# A nanobody against a DUF2922 protein, side chain by side chain

The starting design was a 121-residue nanobody that sat against a helix and a neighbouring strand of its target, a DUF2922 domain-containing protein from Bacillales. All structures and binding changes described here are computed predictions, not laboratory observations.

Target sequence: MAKTLEIQFLTENGKTASLTVDSPKEPIDTAAVKQAMEELIAADIFAGPSGKLVSVKGARVIDRNVTDYELV

Starting nanobody: EVQLVESGGRLVRTGGSLRLSCAASGRTSSVTIYGWFRQAPGKEREVVAAIFKRIDMAWHADFVKGRFTISRDNAKNTVYLQMNSLKPEDTAVYYCAAFEKLGKRSYKEYWGQGTQVTVSS

The predicted pose of the binder on its target:
């Protein structure tokens, strides 16, 4: 099943900014993810409409399952 | 030090496809993020896509999602940007960048020379 890792940050404007990564490698290494998020903040290369990323807020895996039915 | 050499930029028609390559050499073991950036005339440089090496995951900006794909070949130490469904607004100089962690809060940026992508109507 396809999964998405959503990593969430607080911005300088007090908002939440999220980045999504498709097909994350599992099992999720939460320490590695947090460290990668801190590296991204320090690199200061992502500026969204809510300003610069300031701190880690959280991370989650979204696991979607879809069953398609043919209506004949 | 890290050296980055981009290649693959050229003139293509609207709707066309192009793959950019960025060969990384030197002391790359401390690189934590590889990225593709672009800068159109009169605009600020903007991030297009990035690979988080620590978790081996790729991110793409919303304005290219579904059209561009960043990837990395670890054996060749090369980062790619596959660009599909190109539009005239994608015209820019594309830069490869690497971000090396030197210490807890100390990072160094490395940039390639850039490769021109031009999308004609």

Residues are numbered sequentially along each chain, not by an antibody scheme.

The nanobody's CDR2 loop supplied much of the contact. Its Phe52, Arg54 and Ile55 lay along the target helix spanning Ala32 to Ala43, while its Asp56, Met57 and Trp59 met the adjoining strands and loops. Thr32 and Ile33 of CDR1 also touched the helix, as did Phe99 and Tyr107 of CDR3. Just beyond it, the target's Ile45 and Phe46 rested against the nanobody framework.

## Along the target helix

Trial 1 made the CDR2 edit Phe52→Ile, which was predicted to be beneficial. Both side chains leaned on the target's Leu40, so the contacts alone did not explain the gain. A smaller, branched hydrocarbon may have fitted this hydrophobic patch more comfortably than a flat ring. The variant became the best design so far.

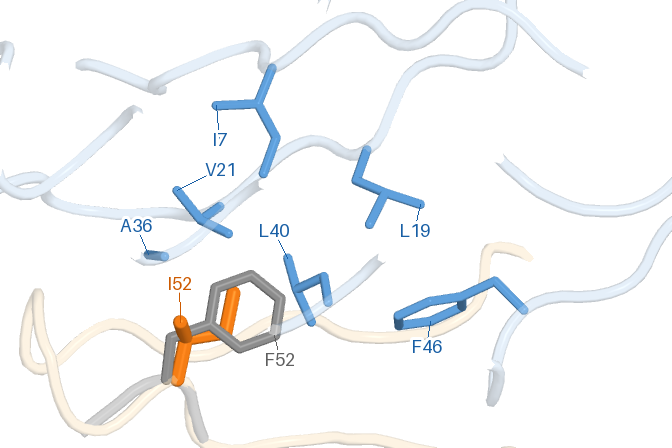
Phe52→Ile, with the old side chain in gray, the new one in orange, and target residues including Val21, Ala36 and Leu40 in blue. In every panel, a dashed line is a polar contact in that particular model; the text follows the consensus of the predictions, so the two can differ.

In trial 2, Lys108→Glu in CDR3 was predicted to be neutral and was not kept. Neither residue had a lasting contact with the target, which probably explains why reversing the charge mattered so little. The binder's neighbouring Tyr107 lost contact with target Ala43 at no evident cost.

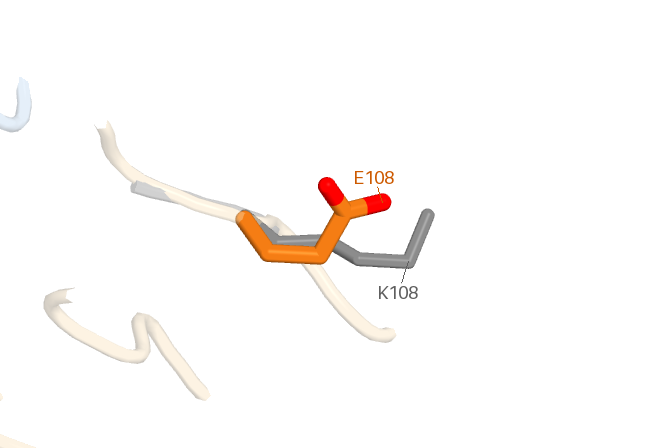
Lys108→Glu, with no target residue near enough to be drawn.

Trial 3, Thr32→Ala in CDR1, left predicted binding about the same. Threonine had rested against the target's Glu39, which alanine only grazed, while the binder's Lys101 gained a salt bridge to that same glutamate. The loss and gain may have offset each other. Thr32 stayed.

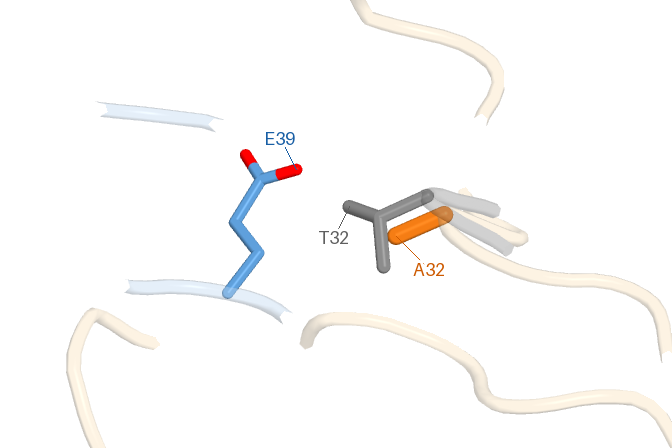
Thr32→Ala beside the target's Glu39.

With Ile55→Ala in CDR2, the variant of trial 4 was predicted to bind worse. Isoleucine had nestled against Ala32, Val33 and Ala36 at the start of the target helix, and alanine hardly reached them. Elsewhere, the binder's Arg54 lost its hydrogen bond to target Gln35, and its Thr32 and Met57 lost their packing against target Glu39 and Leu5, respectively. A helix face made of such small residues probably needs a larger hydrophobic partner to cover it. Ile55 was retained.

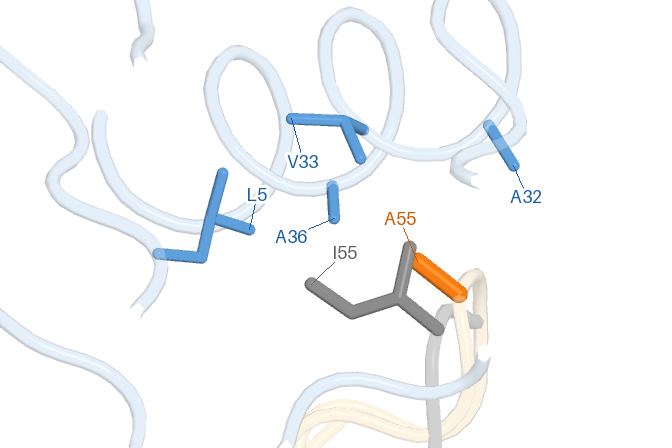
Ile55→Ala among the target's Leu5, Ala32, Val33 and Ala36.

Trial 5 introduced Tyr107→Ala in CDR3, an edit predicted to be helpful. The tyrosine had lain against the target's Ala42 and Ala43 at the far end of the helix. Alanine instead formed a backbone-to-backbone hydrogen bond with Ala42. The binder's Lys101 also settled against target Glu38 and Glu39, and its Ile52 reached target Ala36. Removing the ring plausibly let the main chains draw closer, and the edit joined Ile52 in the best design so far.

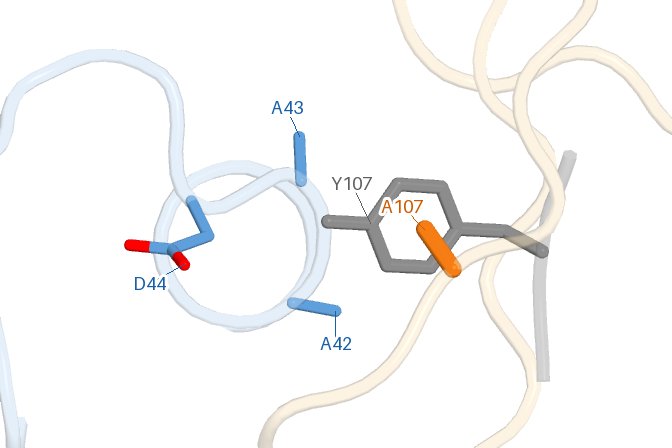
Tyr107→Ala near the target's Ala42, Ala43 and Asp44.

Next door, Ser106→Tyr was predicted to be harmless but no help in trial 6. Serine had only brushed the target's Ala42, and the much larger tyrosine did no more. The added bulk apparently found no surface to cover, and Ser106 stayed.

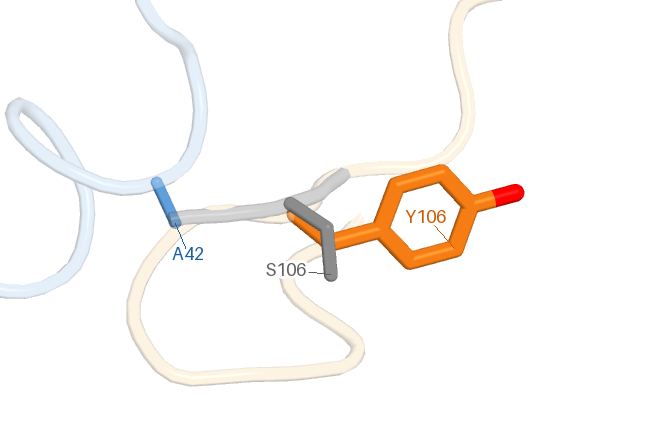
Ser106→Tyr next to the target's Ala42.

## CDR2, between strand and helix

Trial 7 tested Met57→Gly, and the variant was predicted to bind better. Methionine had pressed against the target's Leu5, Val21 and Pro24, whereas glycine merely skimmed the stretch from Val21 to Pro24. Around it, however, new backbone-to-backbone hydrogen bonds joined binder Ile55 to target Lys25 and binder Ala58 to target Asp22. The binder's Ile52 also gained contact with target Val21.

An exposed strand edge offers backbone groups that another chain can pair with if it gets close enough. Glycine, with no side chain and unusual flexibility, may have allowed that approach. The edit was carried forward with Ile52 and Ala107.

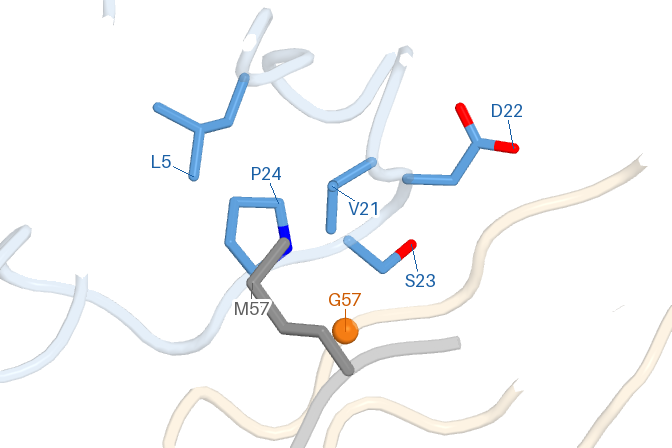
Met57→Gly alongside the target's Leu5, Val21, Asp22, Ser23 and Pro24.

Arg54→Ser, in trial 8, was predicted to be deleterious. Arginine had stretched along the target's Ala32, Gln35, Ala36 and Glu39, with a hydrogen bond to Gln35 and a salt bridge to Glu39. Serine offered only a hydrogen bond to Glu39. The binder's Ile33 gained contact with that glutamate, but its Ile52 let go of target Val21, and target Lys25 lost both the backbone bond from binder Ile55 and the packing from Asp56. A short hydroxyl side chain seemingly could not replace arginine's reach and charge, and the edit was dropped.

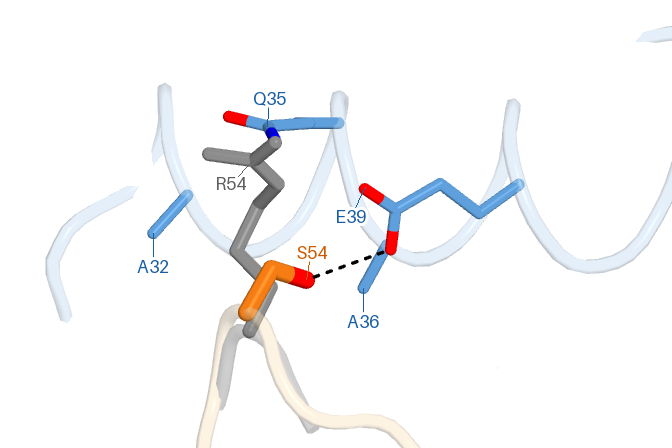
Arg54→Ser facing the target's Ala32, Gln35, Ala36 and Glu39.

For trial 9, Ala58→Thr, the prediction was neutral. The binder's residue 58 was hydrogen-bonded to the target's Asp22 through the two backbones, and threonine preserved that link without adding anything. Ala58 remained.

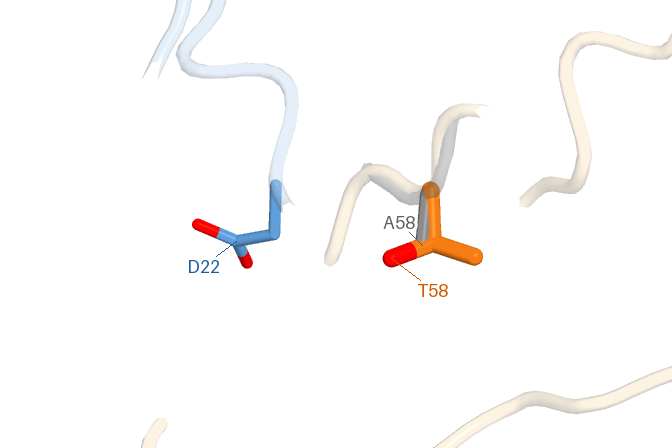
Ala58→Thr beside the target's Asp22.

Trial 10 made the edit Arg54→His, which was predicted to be very harmful. Histidine still touched and hydrogen-bonded to the target's Gln35, and it added a backbone hydrogen bond with target Lys25. However, it gave up the salt bridge to Glu39 and the contacts with Ala32 and Ala36 on the helix. The binder's Ile33 again gained target Glu39, and its Ile52 lost target Val21. A short, mostly uncharged ring appeared poorly suited to a site that ran along the helix to an acidic residue. Arg54 was kept.

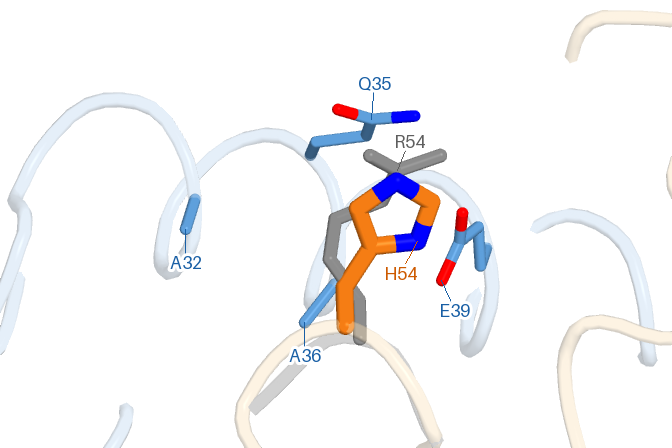
Arg54→His against the target's Ala32, Gln35, Ala36 and Glu39.

In trial 11, Ala58→Gln was predicted to make little difference and was not adopted. The backbone bond to the target's Asp22 survived once more. Alanine, threonine and glutamine fared alike here, as would be expected of a position that worked through its main chain.

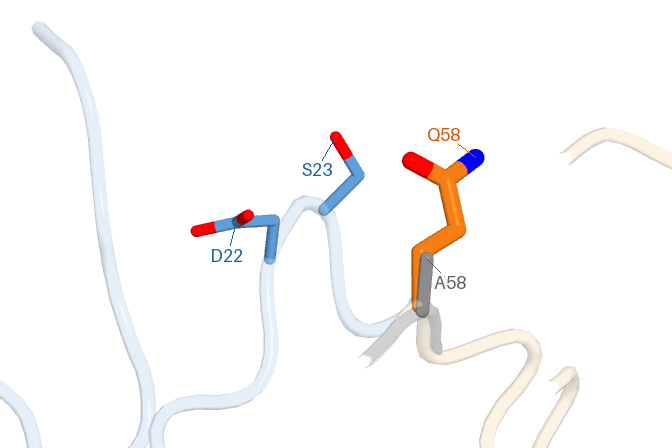
Ala58→Gln near the target's Asp22 and Ser23.

## The helix face and its hydrophobic borders

Trial 12, Ala50→Val in CDR2, was predicted to be neutral. Alanine had made glancing contact with the target's Ile45, while valine reached Phe46 in the same loop. Meanwhile the binder's Asp56 stopped packing against target Lys25. The new hydrophobic contact brought no net advantage, and Ala50 stayed.

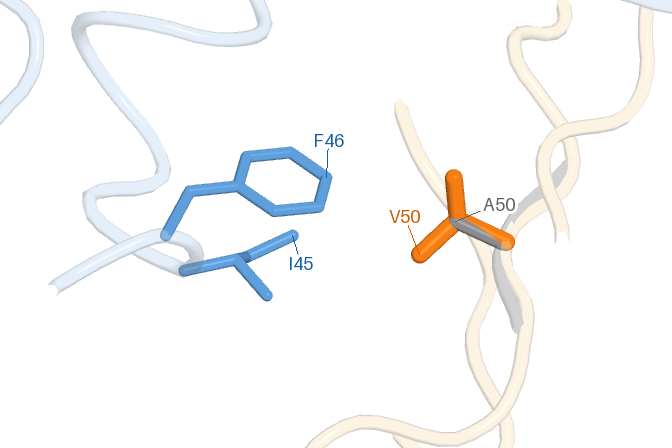
Ala50→Val by the target's Ile45 and Phe46.

The CDR1 edit Ile33→Val gave a variant predicted to bind about equally well in trial 13. Both branched side chains sat against the target's Leu40, suggesting that isoleucine's extra carbon was dispensable. The best design so far kept Ile33.

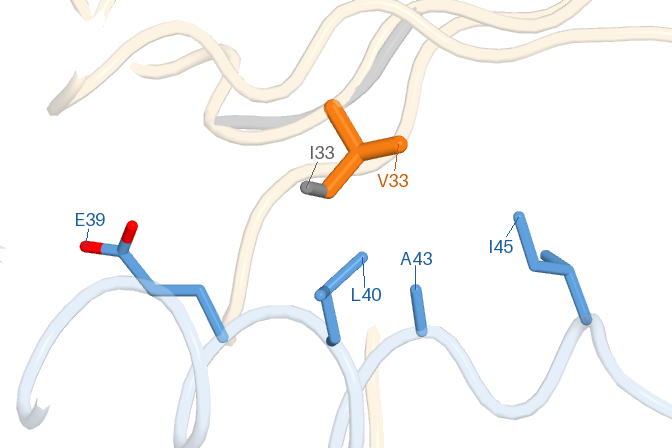
Ile33→Val among the target's Glu39, Leu40, Ala43 and Ile45.

Trial 14 tried Arg54→Thr, and predicted binding was worse. Threonine touched the target's Gln35 and hydrogen-bonded to Glu39, but it lacked arginine's salt bridge and its contacts with target Ala32 and Ala36. The binder's Ile33 picked up target Glu39, while its Asp56 slipped off target Lys25. As with serine, a neutral hydrogen bond seemed a poor exchange for a long, charged side chain. The edit was discarded.

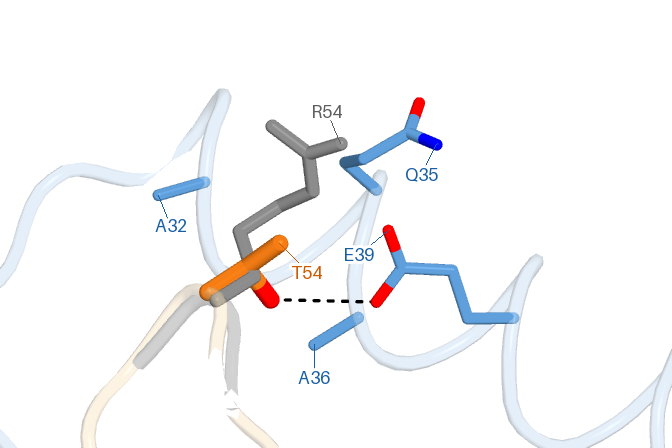
Arg54→Thr opposite the target's Ala32, Gln35, Ala36 and Glu39.

Lys101→Arg in CDR3 was predicted to be harmless in trial 15, though it brought no gain. Lysine had lain across the target's Glu38, Glu39 and Ala42, and arginine retained only Ala42. Either the packing against the glutamates was worth little, or a positive charge nearby was enough. Lys101 remained.

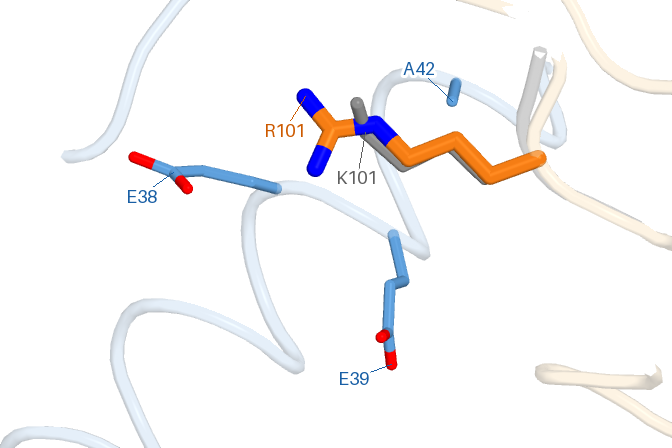
Lys101→Arg near the target's Glu38, Glu39 and Ala42.

In trial 16, Ile55→Trp was predicted to be strongly deleterious. Tryptophan kept contact with the target's Val33 and Ala36 and extended to Leu5 and Val21, but it lost target Ala32 and the backbone bond to Lys25. The binder's Arg54 came away from target Ala32 and Ala36, and its Ile52 from target Val21. New contacts from binder Ile33 to target Glu39 and from binder Lys65 to target Thr20 did not compensate. The bulky ring probably crowded its neighbours out of position, and the edit was not kept.

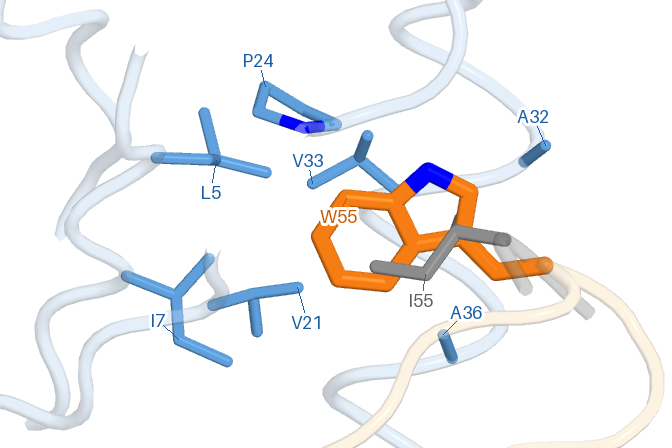
Ile55→Trp amid target residues including Leu5, Val21, Ala32, Val33 and Ala36.

## The interface as a whole

The best design overall carried Phe52→Ile, Met57→Gly and Tyr107→Ala, and it was predicted to bind far better than the starting nanobody.

Final nanobody: EVQLVESGGRLVRTGGSLRLSCAASGRTSSVTIYGWFRQAPGKEREVVAAIIKRIDGAWHADFVKGRFTISRDNAKNTVYLQMNSLKPEDTAVYYCAAFEKLGKRSAKEYWGQGTQVTVSS

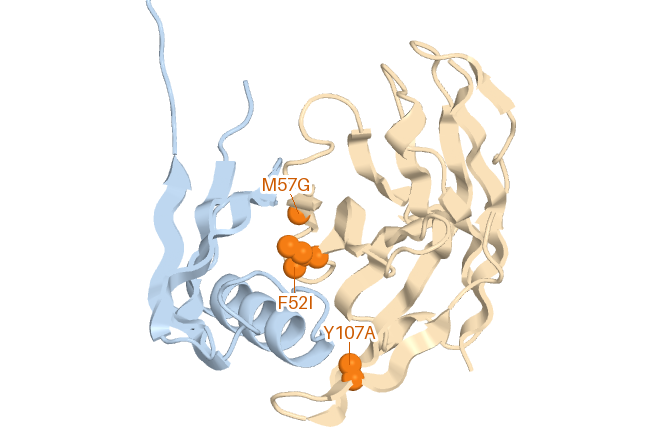
The final complex, with the target in pale blue, the binder in pale orange, and side chains that differ from the start as orange spheres.

Against this target, the predictions favored a CDR2 fitted closely to the helix. Binder position 54 did best with arginine, long enough to lie along the helix and charged to pair with target Glu39. Positions 52 and 55 did best with isoleucine, a medium-sized, branched hydrophobic residue. The binder's Phe37, Trp59 and Phe99 covered the patch around target Ile45 and Phe46, although no trial tested them.

The predictions also favored very small residues at binder positions 57 and 107, which came with backbone hydrogen bonds to the target's Asp22, Lys25 and Ala42. Binder positions 32, 33, 50, 58, 101, 106 and 108 tolerated the edits tried without benefiting. The choices to avoid were a shorter, uncharged residue at 54, a tiny or very bulky one at 55, an aromatic ring at 52, and large side chains where the two backbones could otherwise meet.